Researcher: The target is a bacterial winged helix-turn-helix domain-containing protein: MADEIKSGESAAHWTFLTNHAHVLVCLSKGHHDTLREVAQCVGITERAVQRIVADLEAANIITREREGRRNTYQVNPSAHLRHDLEAHKTVGDLMEMVRMGEPSEN

The starting binder is a nanobody, numbered sequentially along its chain: QVQLVETGGGLVQAGGSLRLSCAASGSTLSRLVFGWFRQAPGKEREFVATITWSGGSTYYADSVKGRFTISRDNGKNMVYLQMHSLKPEDTAIYYCAATRKIFLSRPREADYWGQGTQVTVSS

Predicted starting complex, target first:
């Protein structure tokens, strides 16, 4: 019930990007975040992150890679965005757009 | 630790081509995302290109798309930057960089840097 209720999401509380994009951004900030850490970063449940990761993996936006004794994800920055209005742009373009406001340090 | 050594820089006429190489050595070279950055005199270090640790996916700065190609040979721990249609604006010190993060497009994301190789494009 609570996880599926969209309380507080009236016209005054919405974002331009979906949680699929938010998961990608959170993954790009850390080394090898757990699903719990990604959920905390995005502000959604672990179950919702699992579904989003499955979507991203099925669409080849991310791939599962082995690192030592555990799995991590590799992003595919050359993958194209999925809506016709944005399909000329890539996942790499999306990640750069969101990260443009971050501090630049040499 | 990881060491990166660039080679292949030099003087070339506008319209020409160069290939830069980056040899990676040290321990724990798996899962490194590599990239090339460049720094022109009086400017900040800027992103050029990056390649995933599998080598299966790449990303380029708009200013070099269609002219530059990043590639890697994981068996030799080599990363390459093939440059074509060079312009005087491409004159810079080119740096090989690597990170253990999943994406490398900003200098602060790099964990390791090479010493750089000079590319000079004459008009």
């Amino acid at each position: 019930m609570a996880d599926e209720i969209k309380s507080g999401e009236s016209a005054a509380h919405w974002t331009f990007l979906t949680n699929h994009a938010h998961v990608l951004v959170c993954l790009s900030k850390g080394h090898h975040d757990t699903l719990r850490e990604v959920a905390q970063c995005v502000g959604i449940t672990e179950r919702a992150v699992q579904r989003i990761v499955a979507d991203l993996e099925a669409a080849n936006i991310i791939t599962r890679e082995r690192e030592g004794r555990r799995n991590t994800y590799q992003v595919n920055p050359s993958a194209h965005l999925r809506h016709d209005l944005e399909a000329h742009k890539t996942v790499g373009d999306l990640m750069e757009m969101v990260r443009m406001g971050e501090p630049s340090e040499n | 630790q990881v060491q990166l050594v660039e080679t292949g820089g030099g003087l070339v006429q506008a319209g020409g081509s160069l290939r830069l190489s980056c040899a990676a050595s040290g321990s724990t070279l798996s899962r490194l995302v590599f990239g090339w950055f460049r720094q022109a005199p009086g400017k900040e270090r800027e992103f050029v290109a990056t390649i995933t640790w599998s080598g299966g996916s790449t990303y380029y700065a708009d200013s070099v798309k269609g002219r530059f190609t990043i590639s890697r040979d994981n068996g030799k721990n080599m990363v390459y930057l093939q440059m074509h249609s060079l312009k005087p604006e491409d004159t810079a010190i080119y740096y090989c960089a690597a990170t253990r993060k999943i994406f490398l497009s900003r200098p602060r994301e790099a964990d390791y840097w090479g010493q750089g190789t000079q590319v000079t494009v004459s008009s």

Where does it sit?

Modeller: Its CDR2 lies along the target's strand residues Y73 to V75 and the loop through S78, while CDR3 reaches target L27, S28 and the stretch from M95 onward. All structures and binding effects here are model predictions, so experiments could show something different.

Researcher: The first round changes the binder with R31N in CDR1 and R108K in CDR3. What happens?

Modeller: Predicted affinity falls sharply. Binder R31 hydrogen-bonds to the backbone of target R66, and binder R108 forms a salt bridge with target E102. Both replacements have less reach, but the variant has no reliable pose to show whether that matters.

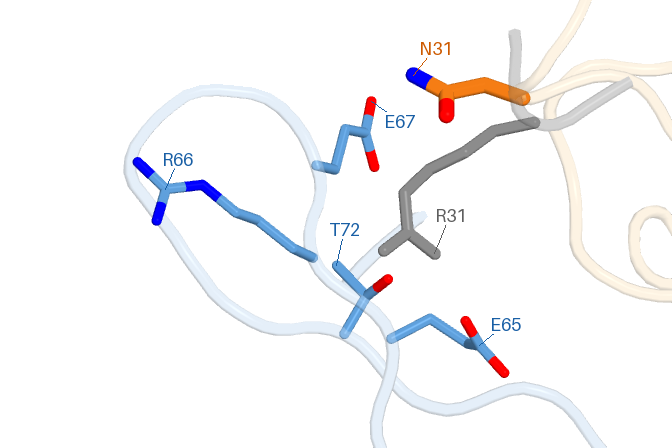
Binder R31N, overlaid on the earlier pose near target R66 and E67, with the old side chain gray, the new orange and target residues blue. Dashes in these pictures mark polar contacts in a single prediction; only those that persist from model to model count as bonds in the text.

Researcher: What about T52S in CDR2, with R106H and E109D in CDR3?

Modeller: That is inferior by the score. Originally, binder T52 rests against target Q74 and P77, while binder R106 and E109 pair with the opposite charges of target E96 and R99. Shorter side chains might loosen these contacts, though the new placement is uncertain.

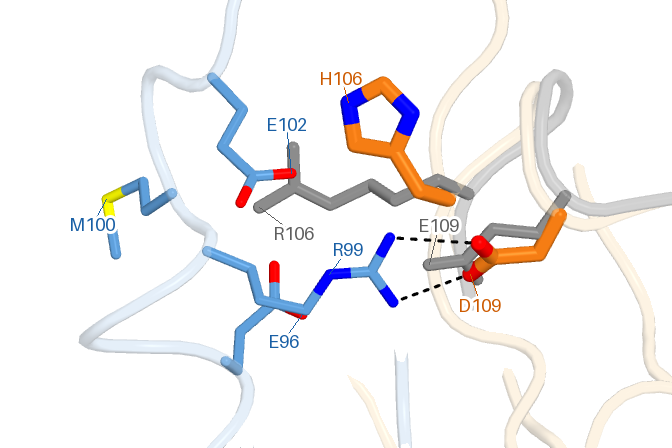
Binder R106H and E109D near target E96 and R99.

Researcher: And S54K and T58K in CDR2, plus F103P?

Modeller: The fall in predicted affinity is large. Binder S54 hydrogen-bonds to target Q74, binder T58 only grazes the target, and binder F103 nestles against target P77, M95 and R99. Proline removes that aromatic ring and constrains the loop, a plausible cost, but no dependable pose emerges.

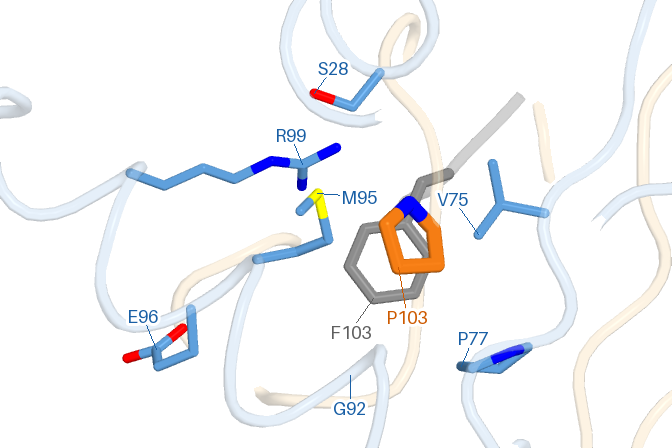
Binder F103P near target P77, M95 and R99.

Researcher: How do T52M and R106K fare?

Modeller: They are far inferior by the score. Methionine needs more room beside target Q74, and lysine keeps its charge but offers target E96 and R99 fewer hydrogen-bonding options. With the pose unresolved, either could be responsible.

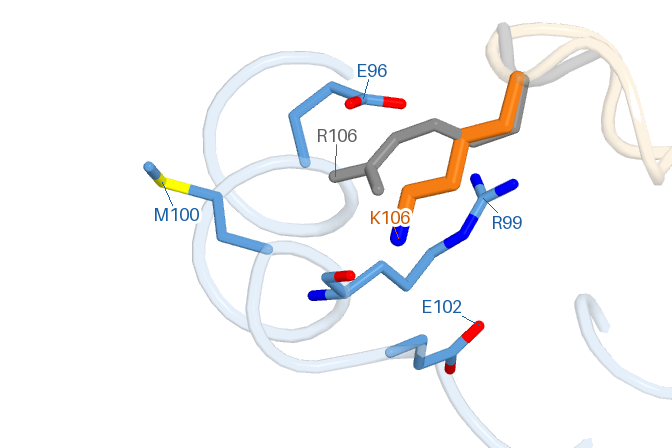
Binder R106K, overlaid on the earlier pose near target E96 and R99.

Researcher: Next come P107Y and E109A.

Modeller: Predicted affinity falls steeply, with no trustworthy pose. Binder P107 only brushes the target's tail but may shape CDR3, and alanine at 109 cannot form the salt bridge to target R99. The starting binder remains the best design so far.

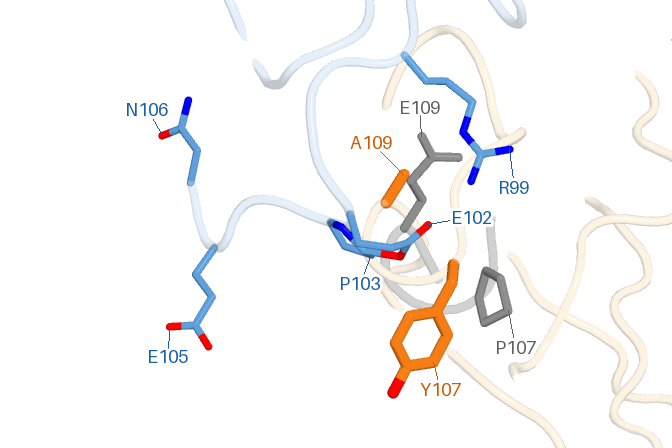
Binder P107Y and E109A near target R99, E105 and N106.

Researcher: What do I102V and R108Y do?

Modeller: Predicted affinity holds about level, so neither is kept. Binder I102 touches target L27, S28 and V75, whereas the smaller valine reaches only S28. Tyrosine at 108 replaces the salt bridge to target E102 with a hydrogen bond and still lies against it, suggesting that positive charge is dispensable there.

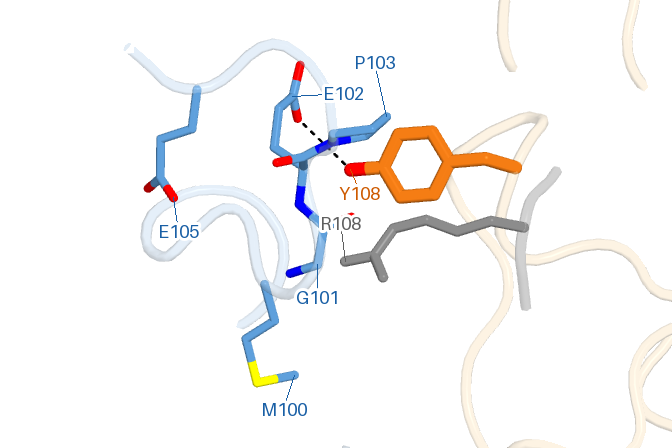
Binder R108Y near target E102 and P103.

Researcher: And I102N with R108Y?

Modeller: This pair is superior by the score and becomes the best design so far. Binder N102 trades hydrophobic packing for a hydrogen bond to the backbone of target L27, while binder Y108 rests on target E102. Only position 102 differs from the previous round, so asparagine beats valine here, probably because its amide can satisfy a backbone group.

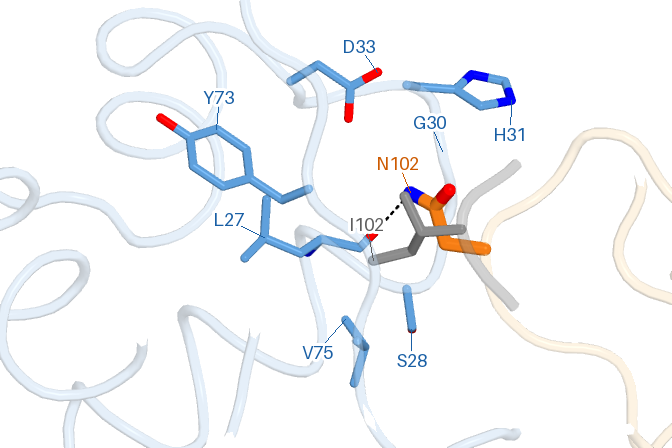
Binder I102N near target L27, S28 and V75.

Researcher: From there, what about R31Y and S57L?

Modeller: Predicted affinity falls a long way. Binder R31 now makes a salt bridge with target E67, and binder S57 hydrogen-bonds to the side chain and backbone of target S78. Tyrosine lacks the charge and leucine the hydroxyl, although the variant's own contacts cannot be read with confidence.

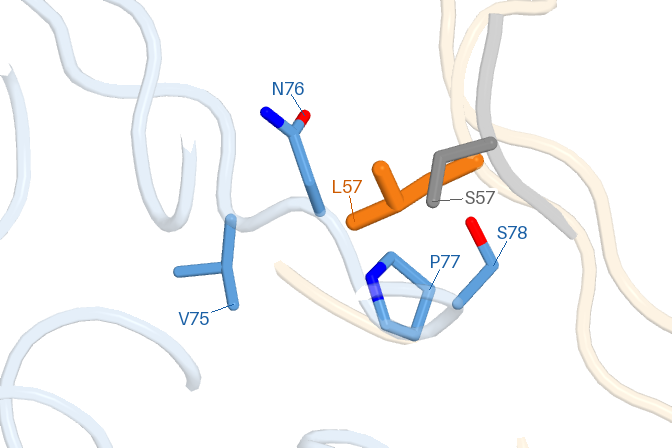
Binder S57L, overlaid on the earlier pose near target N76, P77 and S78.

Researcher: Suppose CDR2 takes T52N and W53R.

Modeller: Predicted affinity rises, and both carry forward. Where threonine only packed, binder N52 hydrogen-bonds to target N76 and the V75 backbone. Where tryptophan leaned on target E65, binder R53 forms a salt bridge with it, and also bonds to the backbone of target Y73. This strand seems to reward polar partners, though the two changes share the credit.

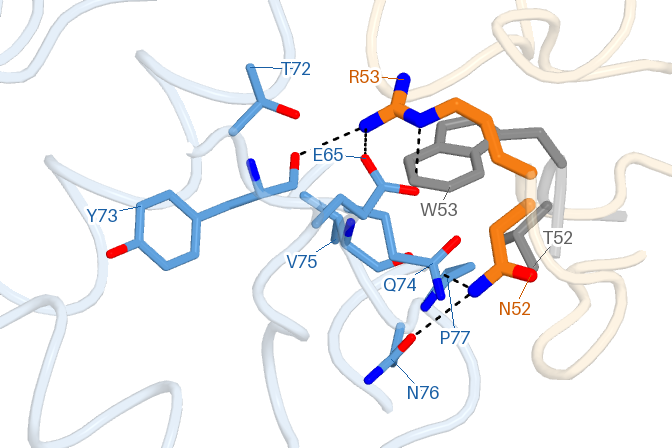
Binder T52N and W53R near target E65 and Y73 to N76.

Researcher: Then R53E with S54V?

Modeller: The result is much inferior by the score. Binder E53 puts a negative charge beside target E65, turning attraction into likely repulsion. Binder V54 keeps the main-chain hydrogen bond to target Q74 but loses the one from serine's hydroxyl.

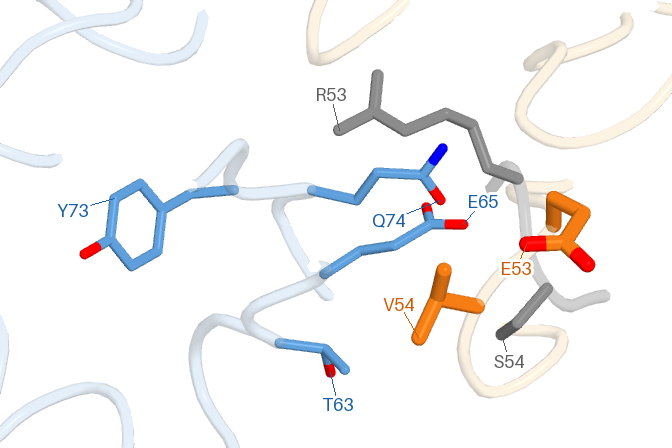
Binder R53E and S54V near target E65 and Q74.

Researcher: How about R31H and S57D?

Modeller: Predicted affinity falls heavily. The pose shifts, and binder H31 hydrogen-bonds to target E67 where arginine had salt bridges to both E65 and E67. Binder D57 keeps the bonds to target S78, so the lost charge pairing is the more visible cost, though aspartate may contribute.

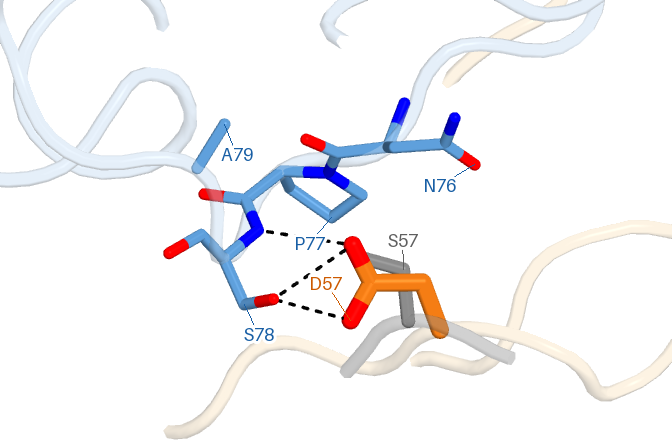
Binder S57D near target N76, P77 and S78.

Researcher: What follows from K101R, L104F and R106S in CDR3?

Modeller: The trio is superior by the score, giving a new best design so far. Binder R101 touches target K29 as lysine did, and position 104 has no stable contact before or after. Binder S106 gives up the salt bridge to target E96, instead touching target R99 and bonding to the M100 backbone. Binder S105 also trades target E96 for a bond to R99. Closer contact with this loop may help, but no single change is isolated.

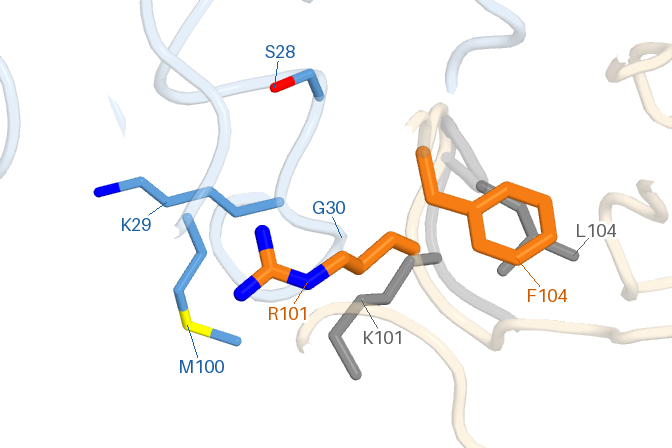
Binder K101R and L104F, with target S28, K29, G30 and M100.

Researcher: On that design, what do N52R and Y108L give?

Modeller: A large fall in predicted affinity, and no convincing pose. Arginine may be too long for binder N52's bonds to target V75 and N76. Leucine lacks the broad ring that binder Y108 now spreads over target M100 to P103.

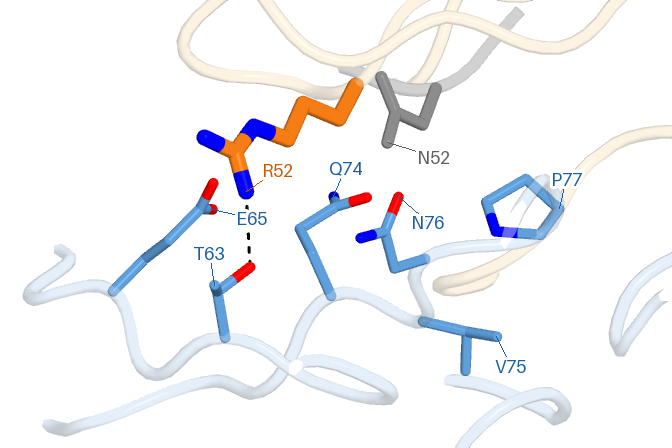
Binder N52R near target Q74, V75 and N76.

Researcher: And R101K, F103W and Y108S?

Modeller: By the score, that combination is far inferior. Binder K101 still touches target K29, and binder W103 keeps phenylalanine's contacts while adding target S28. Binder S108, however, scarcely reaches target E102. Losing tyrosine's packing is the likeliest cause, although tryptophan's bulk could also matter.

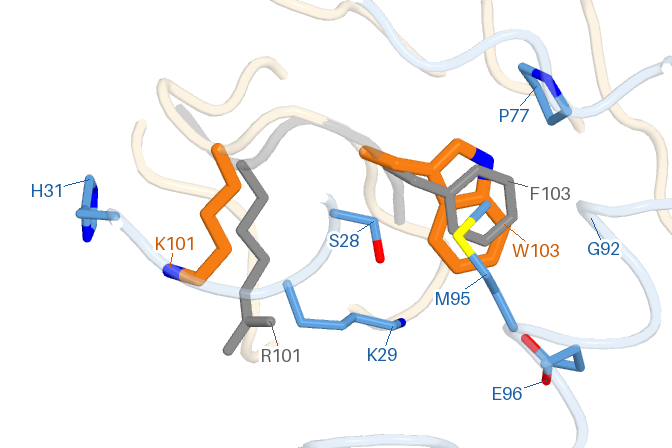
Binder F103W and R101K near target S28, K29, P77 and M95.

Researcher: What about N102G with S105K?

Modeller: Predicted affinity falls markedly. Glycine removes the amide that links binder N102 to the backbones of target L27 and Y73. Lysine at 105 may add unwelcome bulk and charge near target R99. The pose is too uncertain to separate these ideas.

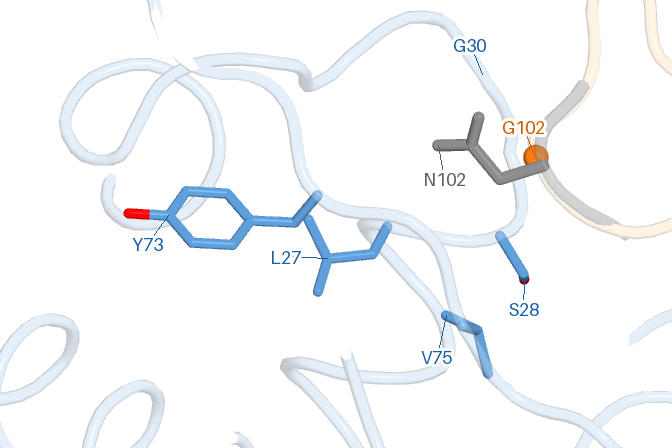
Binder N102G near target L27, S28 and Y73.

Researcher: And S57G with S106G?

Modeller: That variant is greatly inferior by the score. Binder G57 loses steady contact with target N76 to S78, and binder G106 only skims target R99, without the bond to M100. Both serine hydroxyls are gone, and glycine may also loosen the loops.

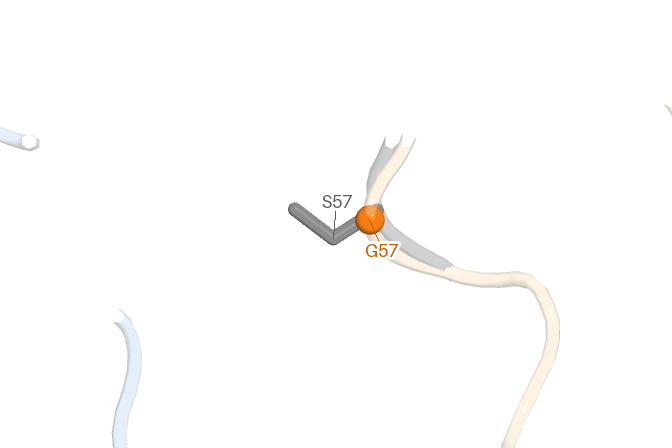
Binder S57G, with the earlier binder overlaid on the new pose.

Researcher: Which design is best overall?

Modeller: The one from round twelve, far superior to the start by the score and with a confidently predicted interface. It carries T52N, W53R, K101R, I102N, L104F, R106S and R108Y: QVQLVETGGGLVQAGGSLRLSCAASGSTLSRLVFGWFRQAPGKEREFVATINRSGGSTYYADSVKGRFTISRDNGKNMVYLQMHSLKPEDTAIYYCAATRRNFFSSPYEADYWGQGTQVTVSS

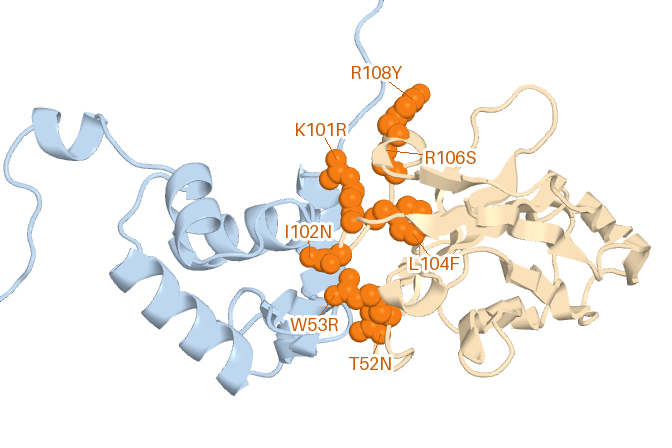
The final complex, with the target pale blue, the binder pale orange and changed side chains as orange spheres.

Researcher: What does this target want from a binder?

Modeller: The predictions favor positive charge at binder 31 and 53, facing target E67 and E65. They favor asparagines at binder 52 and 102 to bond with the target's backbone, and serines at 54, 57 and 106 against target Q74, S78 and M100. Aromatic rings supply packing: binder Y59 and F103 around target P77 and G92, and binder Y108 over target M100 to P103.

They disfavor negative charge beside target E65, glycine in place of contacting polar side chains, and loss of the ring at binder 108. Since changes come in groups, most of these single-position preferences remain inferences.